# Swapping side chains in a minibinder against a mycobacterial SCP2 domain

The target was an SCP2 domain-containing protein from Mycobacterium.

Target sequence: MTFFKSTEQLYDVFTGFMKDMAADPELGPKFVKSRTAFRINYTDPEASILVDCKHDPIQIVEGPSNTQPDVELTMKADNGHLFWMGQLKITTAITRRKVKVNGQITKMMNLLPALDPAFARYRTYLAENGYDDLLVTEG

Starting minibinder: DEFEEGETERERDERLLREANHFLGYARQFRPYVRDDPEEFADHMREYRKREAEKAAVEARLRAQ

Backbone model:
């Protein structure tokens, strides 16, 4: 299964959603309080997004960056999508080697409880921004 | 375990060893987060032991070269 047609579509969806979360008055402050720089590397298609919560406002950068992340995650883009759809438990994904993690794992794990409202928000984001095809994950 | 372009057998095994050590290292850091769920902990230990066995096989091949 391949959800994204291109790196450009992946960025439109994931960076757009990450900016939406960063602007949220409940989620944004929790991310800033984490004082953590995350890099997420995607494959199939290839992409890389830096979410640098050491800045207020949060810096989100697509592609190569000189910023050294505290936590670096690597996964197929399809698994990134399934995570935000609430269909992939991160602990299982790490155990099964679907997600590779480098760096300060505790910083990532401590933030995860704050993401509970983000899963429904992602589905709403997709529906409101013309990404209805991405709401179908069976197949 | 497939070869990458231009890789010798020894180079492949050295790469596989680095990859195994990397996984086993972060898996140990991750273990506390699954320890209290018996099903997740069992799954974690099964995958960890599987990777340990894969590492041991690579080490044996390297010693035999």
């Amino acid at each position: 299964m391949t959800f994204f047609k291109s790196t450009e579509q992946l960025y439109d969806v994931f960076t757009g959603f990450m900016k939406d979360m960063a602007a949220d008055p409940e989620l944004g402050p929790k991310f800033v309080k984490s004082r953590t720089a995350f890099r997420i590397n995607y494959t199939d298609p290839e992409a890389s997004i830096l979410v640098d919560c050491k800045h207020d406002p949060i810096q989100i950068v697509e592609g190569p960056s000189n910023t050294q992340p505290d936590v670096e995650l690597t996964m197929k883009a399809d698994n990134g999508h399934l995570f935000w759809m609430g269909q992939l438990k991160i602990t299982t994904a790490i155990t099964r080697r679907k997600v590779k993690v480098n760096g300060q794992i505790t910083k990532m794990m401590n933030l995860l409880p704050a993401l509970d409202p983000a899963f429904a928000r992602y589905r709403t984001y997709l529906a409101e921004n013309g990404y209805d095809d991405l709401l179908v994950t069976e197949g | 375990d497939e070869f990458e372009e231009g890789e010798t057998e020894r180079e492949r095994d050295e790469r596989l060893l680095r990859e195994a050590n990397h996984f086993l290292g972060y898996a140990r850091q991750f273990r506390p987060y699954v320890r209290d769920d018996p099903e997740e902990f069992a799954d974690h230990m099964r995958e960890y032991r599987k990777r340990e066995a894969e590492k041991a096989a690579v080490e044996a091949r390297l010693r035999a070269q």

Every structure and binding outcome described here was predicted by computer, and none was measured.

## Step 1: Y33Q

With the swap Y33Q in its first helix, the binder was predicted to bind far more weakly than the starting design. The tyrosine had rested against the target's M109, and with glutamine the complex could not be modelled reliably. Aromatic rings pair well with methionine, so losing the ring was a plausible cause.

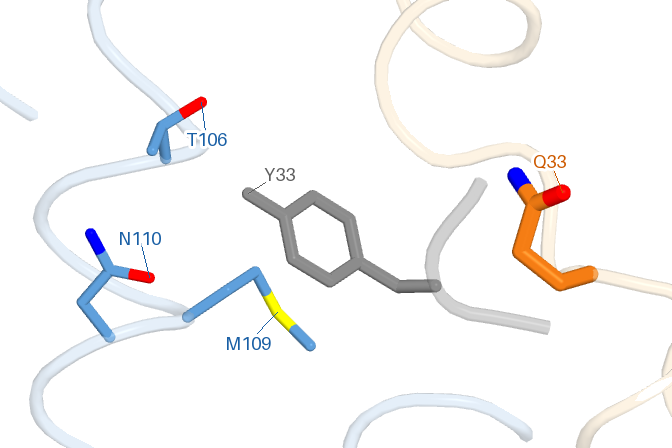
Y33Q laid onto the earlier pose, with the old side chain in gray, the new one in orange and target residues T106, M109 and N110 in blue. Throughout, dashed lines are the polar contacts of just the one model drawn; the discussion ignores those that don't recur across predictions.

## Step 2: D43A

D43A, in the binder's second helix, ranked far worse than the start. The aspartate had formed a salt bridge with R96 of the target, which alanine's methyl group cannot do. No dependable binding arrangement emerged, suggesting that this contact helped position the helix.

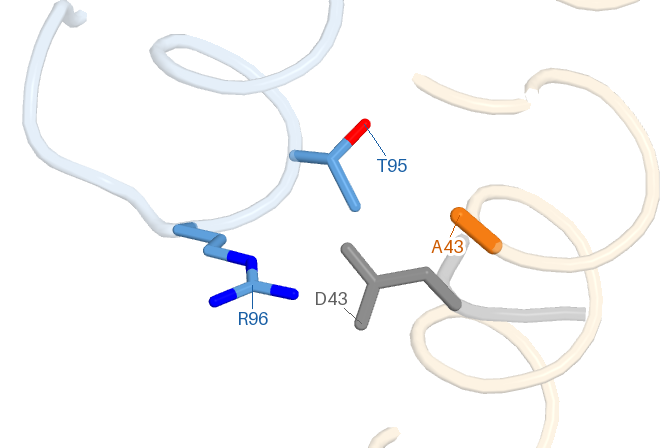
D43A beside target residues T95 and R96.

## Step 3: H22D

The first-helix swap H22D was expected to reduce affinity and was dropped. Histidine had leaned on the target's K100 and hydrogen-bonded to its N102. Aspartate found no stable partner, perhaps because it was too short to reach that strand. The binder's E47 also stopped packing against target R96.

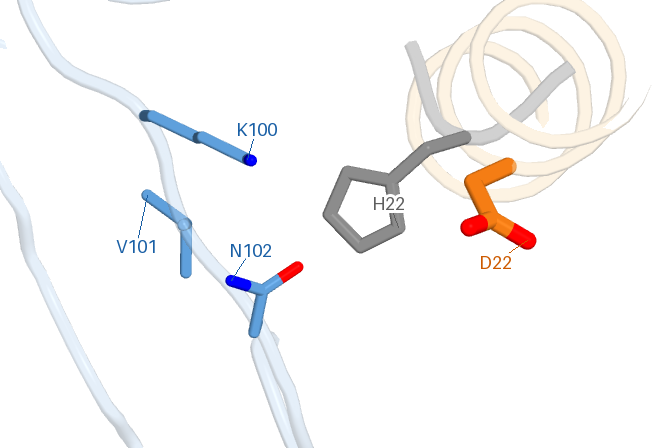
H22D with target residues K100, V101 and N102.

## Step 4: Q29E

Q29E left predicted binding about the same, and the starting design stayed in place. Both side chains lay against the target's I105 from the first helix. They are nearly identical in shape, so this contact probably depended little on charge.

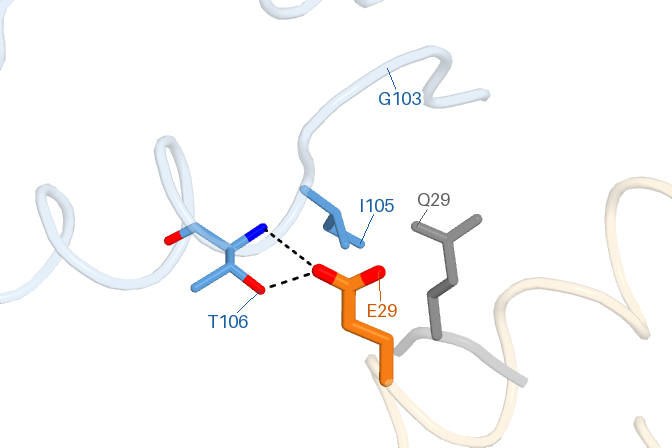
Q29E near G103, I105 and T106 of the target.

## Step 5: D43V

The D43V variant ranked worse than the start. Valine still touched the target's R96 but could not form the salt bridge, and binder E47 lost its packing against the same arginine. The penalty was milder than with alanine, as though nonpolar contact partly compensated for the missing charge.

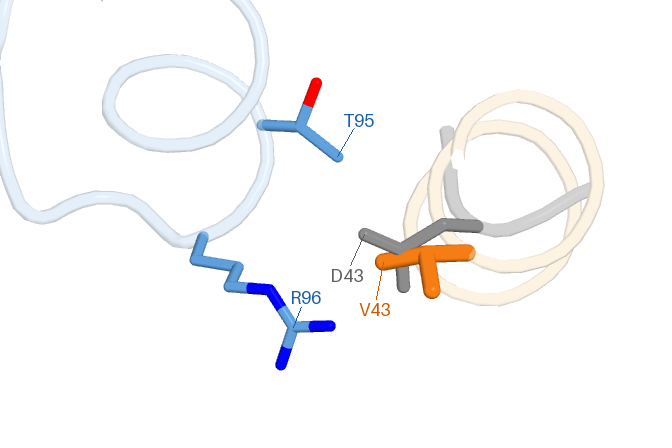
D43V next to target residues T95 and R96.

## Step 6: E40W and R51Y

Together, the second-helix swaps E40W and R51Y were expected to reduce affinity sharply. Binder E40 had packed and formed a salt bridge with target K89 while hydrogen-bonding to target T91. Binder R51 had sat against the target's R97 despite their shared positive charge.

The variant could not be placed on the target with confidence. Losing the glutamate's polar contacts was a reasonable explanation, but neither swap was tested alone.

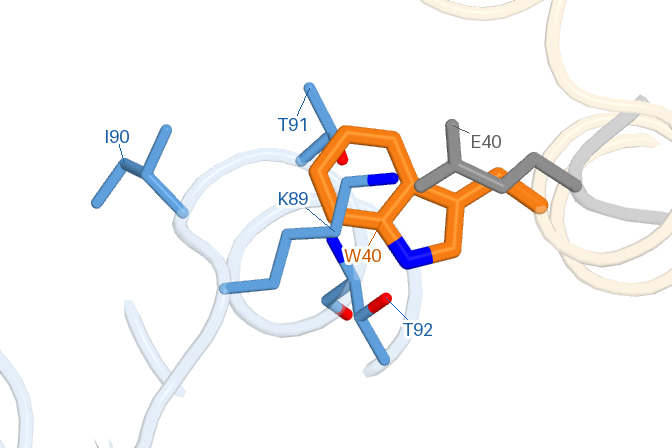
E40W laid onto the earlier pose, with target residues K89, I90, T91 and T92.

## Step 7: Y33T

Y33T ranked far worse than the starting design, which remained the best design so far. As with glutamine, removing the ring that met the target's M109 left no reliable model of the complex. Short, branched threonine was probably a poor substitute for that broad surface.

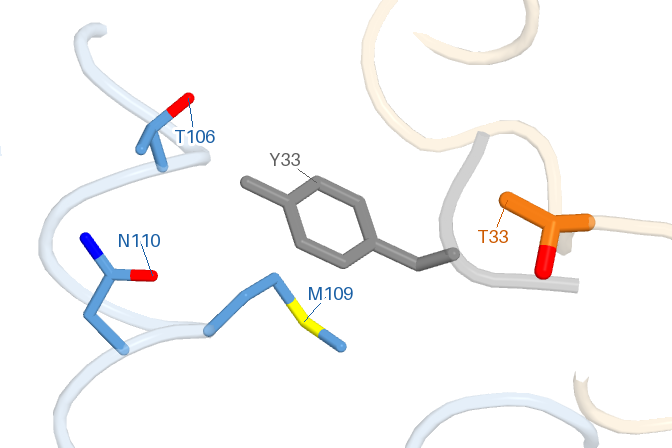
Y33T overlaid on the earlier pose, near target residues T106, M109 and N110.

## Step 8: F23W

With F23W in the first helix, the binder was predicted to bind more tightly, and this became the best design so far. Phenylalanine had contacted the target's R97. Tryptophan kept that contact, reached target T95 and hydrogen-bonded to the backbone of target I94. Its larger ring system carries an NH donor that phenylalanine lacks, which likely contributed to the gain.

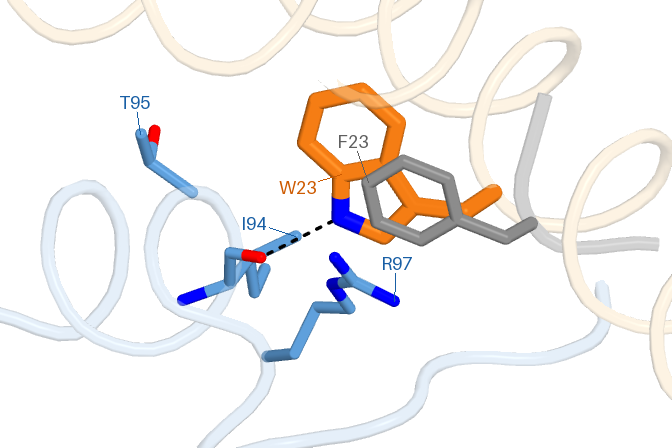
F23W among target residues I94, T95 and R97.

## Step 9: E47D

Shortening a second-helix acid with E47D gave a design that ranked far worse than the F23W binder. Glutamate had lain against the target's T95 and R96, forming a salt bridge with the latter, whereas aspartate paired with target R97.

Binder W23 also lost its contacts with target I94 and T95, and binder H22 lost its hydrogen bond to target N102. The shorter acid may have shifted how the whole binder sat.

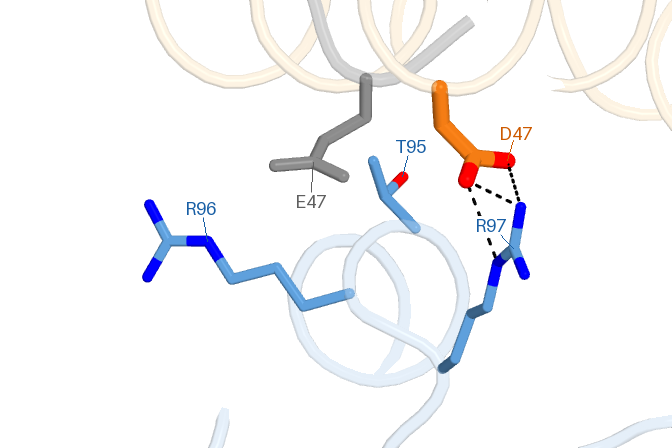
E47D with target residues T95, R96 and R97.

## Step 10: Y26N and D43E

The pair Y26N and D43E was expected to enhance affinity, and both joined F23W in the best design so far. In the first helix, Y26 had covered the target's V101, N102 and I105 and hydrogen-bonded to its G103 backbone. The smaller asparagine kept the I105 contact and bonded to the V101 backbone instead.

In the second helix, E43 preserved the salt bridge to target R96, and its longer side chain also packed against that arginine and the neighbouring T95. Either swap, or both, could have supplied the gain.

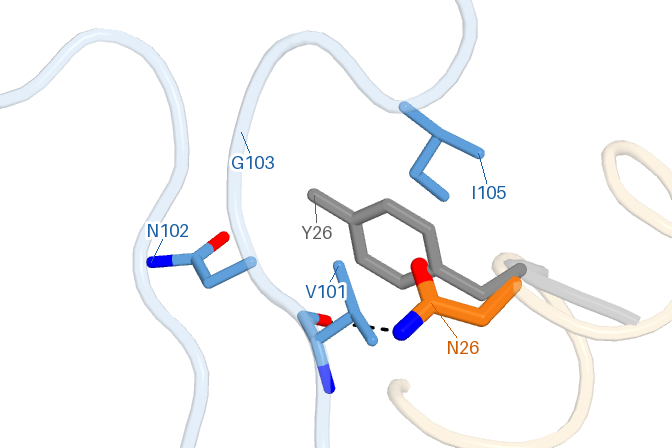
Y26N beside target residues V101, N102, G103 and I105.

## Step 11: Y33F

Y33F ranked worse than the best design so far, so tyrosine stayed. Phenylalanine retained the contact with target M109 and also touched target T106, leaving the decline unexplained by contacts. The loss was smaller than those seen earlier with glutamine and threonine, which suggested that the ring did much of the work and the hydroxyl added something.

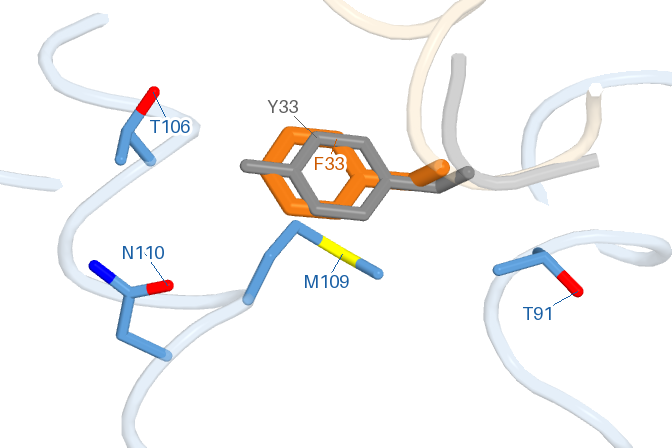
Y33F with T91, T106, M109 and N110 of the target.

## Step 12: E47D

On the binder now carrying N26 and E43, E47D was predicted to weaken binding greatly and was discarded. Glutamate had packed against target T95 and formed a salt bridge with target R97, while aspartate only grazed them.

Binder N26 gained a hydrogen bond to target N102, and binder Q29 bonded to the target backbone at G103 and I105. These apparently could not offset the losses: binder H22 let go of target K100 and V101, and binder W23 lost its bond to target I94.

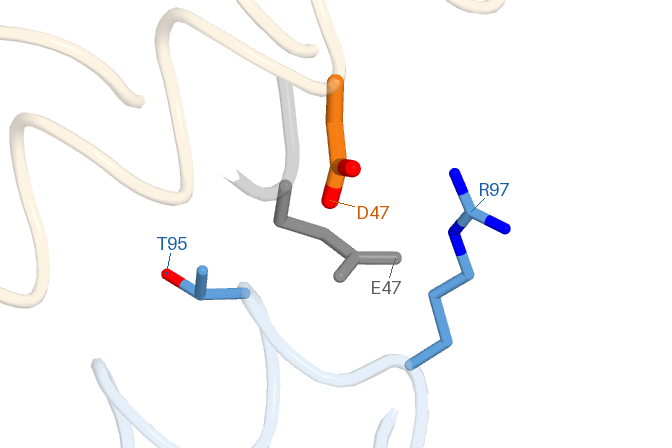
E47D near target residues T95 and R97.

## Step 13: F30L

The first-helix swap F30L ranked better and was carried forward. Phenylalanine had touched the target's T91, I94, I105, M108 and M109, of which leucine kept only T91 and I94. Binder E43 also lost its contact with target T95.

This shrinking footprint did not account for the gain. Possibly the smaller, more flexible leucine fitted the largely nonpolar patch with less strain.

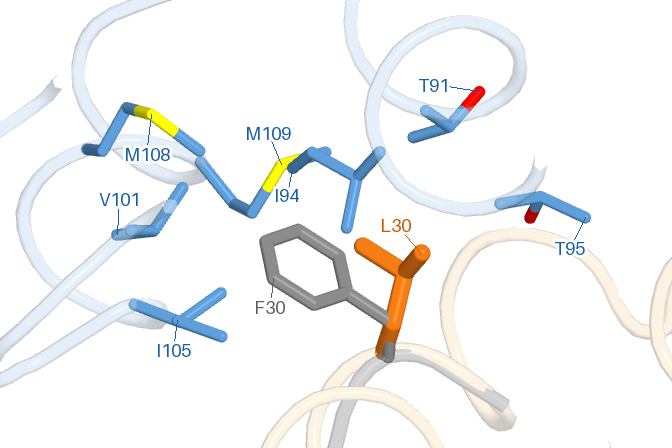
F30L among target residues including T91, I94, I105, M108 and M109.

## Step 14: L30W

After L30W, the binder was predicted to bind far more weakly than the leucine version. Tryptophan stayed on the target's I94 but exchanged T91 for I105. Binder H22 came away from target K100 and V101, and binder W23 lost its hydrogen bond to the I94 backbone. The bulky ring may have pushed the helix out of place, consistent with leucine outranking phenylalanine.

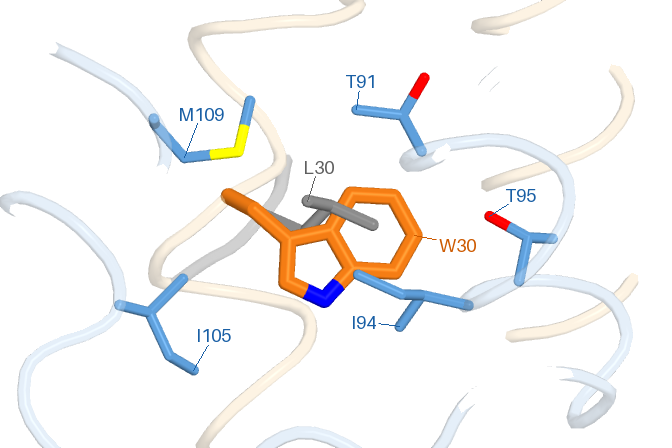
L30W with target residues T91, I94, T95, I105 and M109.

## Step 15: E47D

Made in the design containing L30, E47D ranked far worse. Here glutamate had rested on target T95 without any salt bridge. Aspartate scarcely reached that threonine, and binder H22 lost its packing against target K100. Since the charge was unchanged, side-chain length seemed to be what mattered.

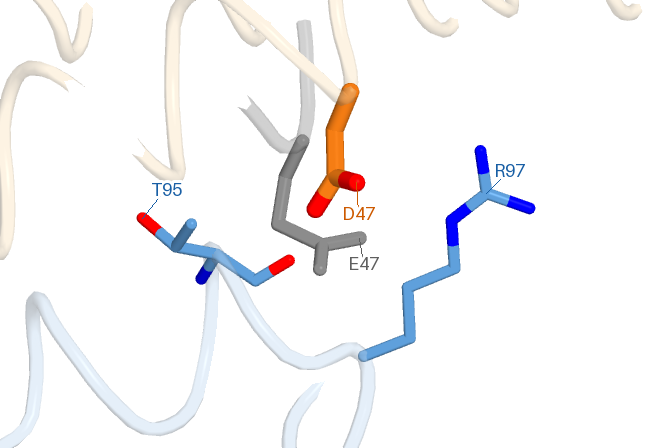
E47D alongside the target's T95 and R97.

## Step 16: W23E

W23E was expected to reduce affinity, and tryptophan was retained. Glutamate formed a salt bridge with target R97 but gave up the packing on T95 and the hydrogen bond to the I94 backbone. Binder Q29 gained a bond to the target's G103 backbone, while binder H22 lost target K100 and V101. An exposed charge pair was apparently worth less here than the ring's fit.

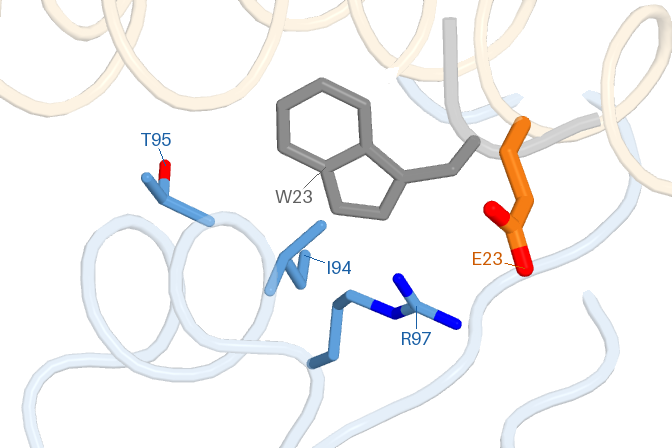
W23E beside target residues I94, T95 and R97.

## Step 17: E47D and R51L

Combining E47D with R51L left the ranking about level with the best design so far, and the pair was not adopted. Binder position 47 moved from target T95 to R96, where aspartate packed and formed a salt bridge. Binder L51 kept the contact with target R97 without placing a positive charge beside it.

Elsewhere, binder W23 left target I94 and T95 for V99 and K100, binder N26 picked up I94, and binder H22 lost its bond to target N102. Because E47D alone had ranked far worse in this same design, R51L appeared to compensate, perhaps by relieving repulsion. It was never tried alone.

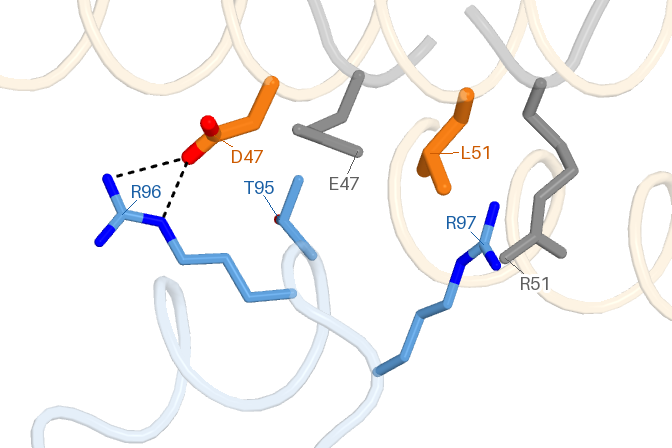
E47D and R51L with target residues T95, R96 and R97.

## The design with F23W, Y26N, F30L and D43E

The best design overall carried F23W, Y26N, F30L and D43E. It ranked far better than the start, and its interface was predicted with confidence.

Final sequence: DEFEEGETERERDERLLREANHWLGNARQLRPYVRDDPEEFAEHMREYRKREAEKAAVEARLRAQ

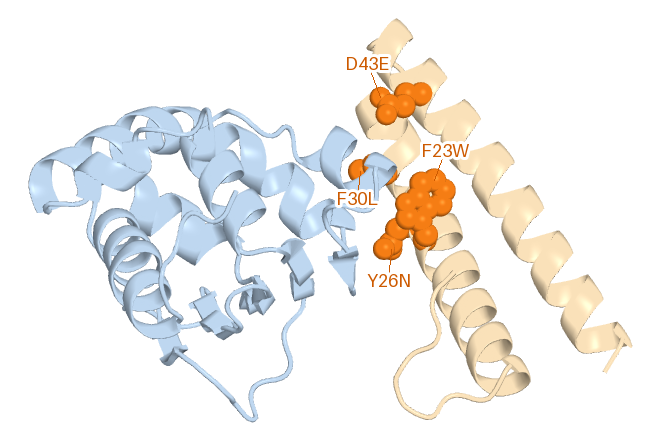
The whole final complex, with the target in pale blue, the binder in pale orange and side chains that differ from the start as orange spheres.

## What this target wants from a binder

Along the binder's first helix, the predictions favored side chains that combine packing with hydrogen bonds to the target backbone. H22 lay along the target's K100 to N102 strand, and W23 engaged target I94 and T95. Binder N26 bonded to target V101, though it was only tested together with E43. Position 30 did best with a medium-sized hydrophobic residue against target T91 and I94, and position 33 with tyrosine against target M109. Position 29 accepted glutamine or glutamate.

On the second helix, the predictions favored glutamates facing the target's basic, threonine-rich stretch. Binder E40 met target K89, T91 and T92, while binder E43, E47 and E54 met target R96, T95 and R97, respectively.

The changes to avoid in the binder, by these predictions, were acids at 22 or 23, tryptophan at 30, loss of the ring at 33, loss of the charge at 43, and aromatics at 40 and 51 together. Shortening E47 to aspartate was tolerated only when leucine also replaced R51.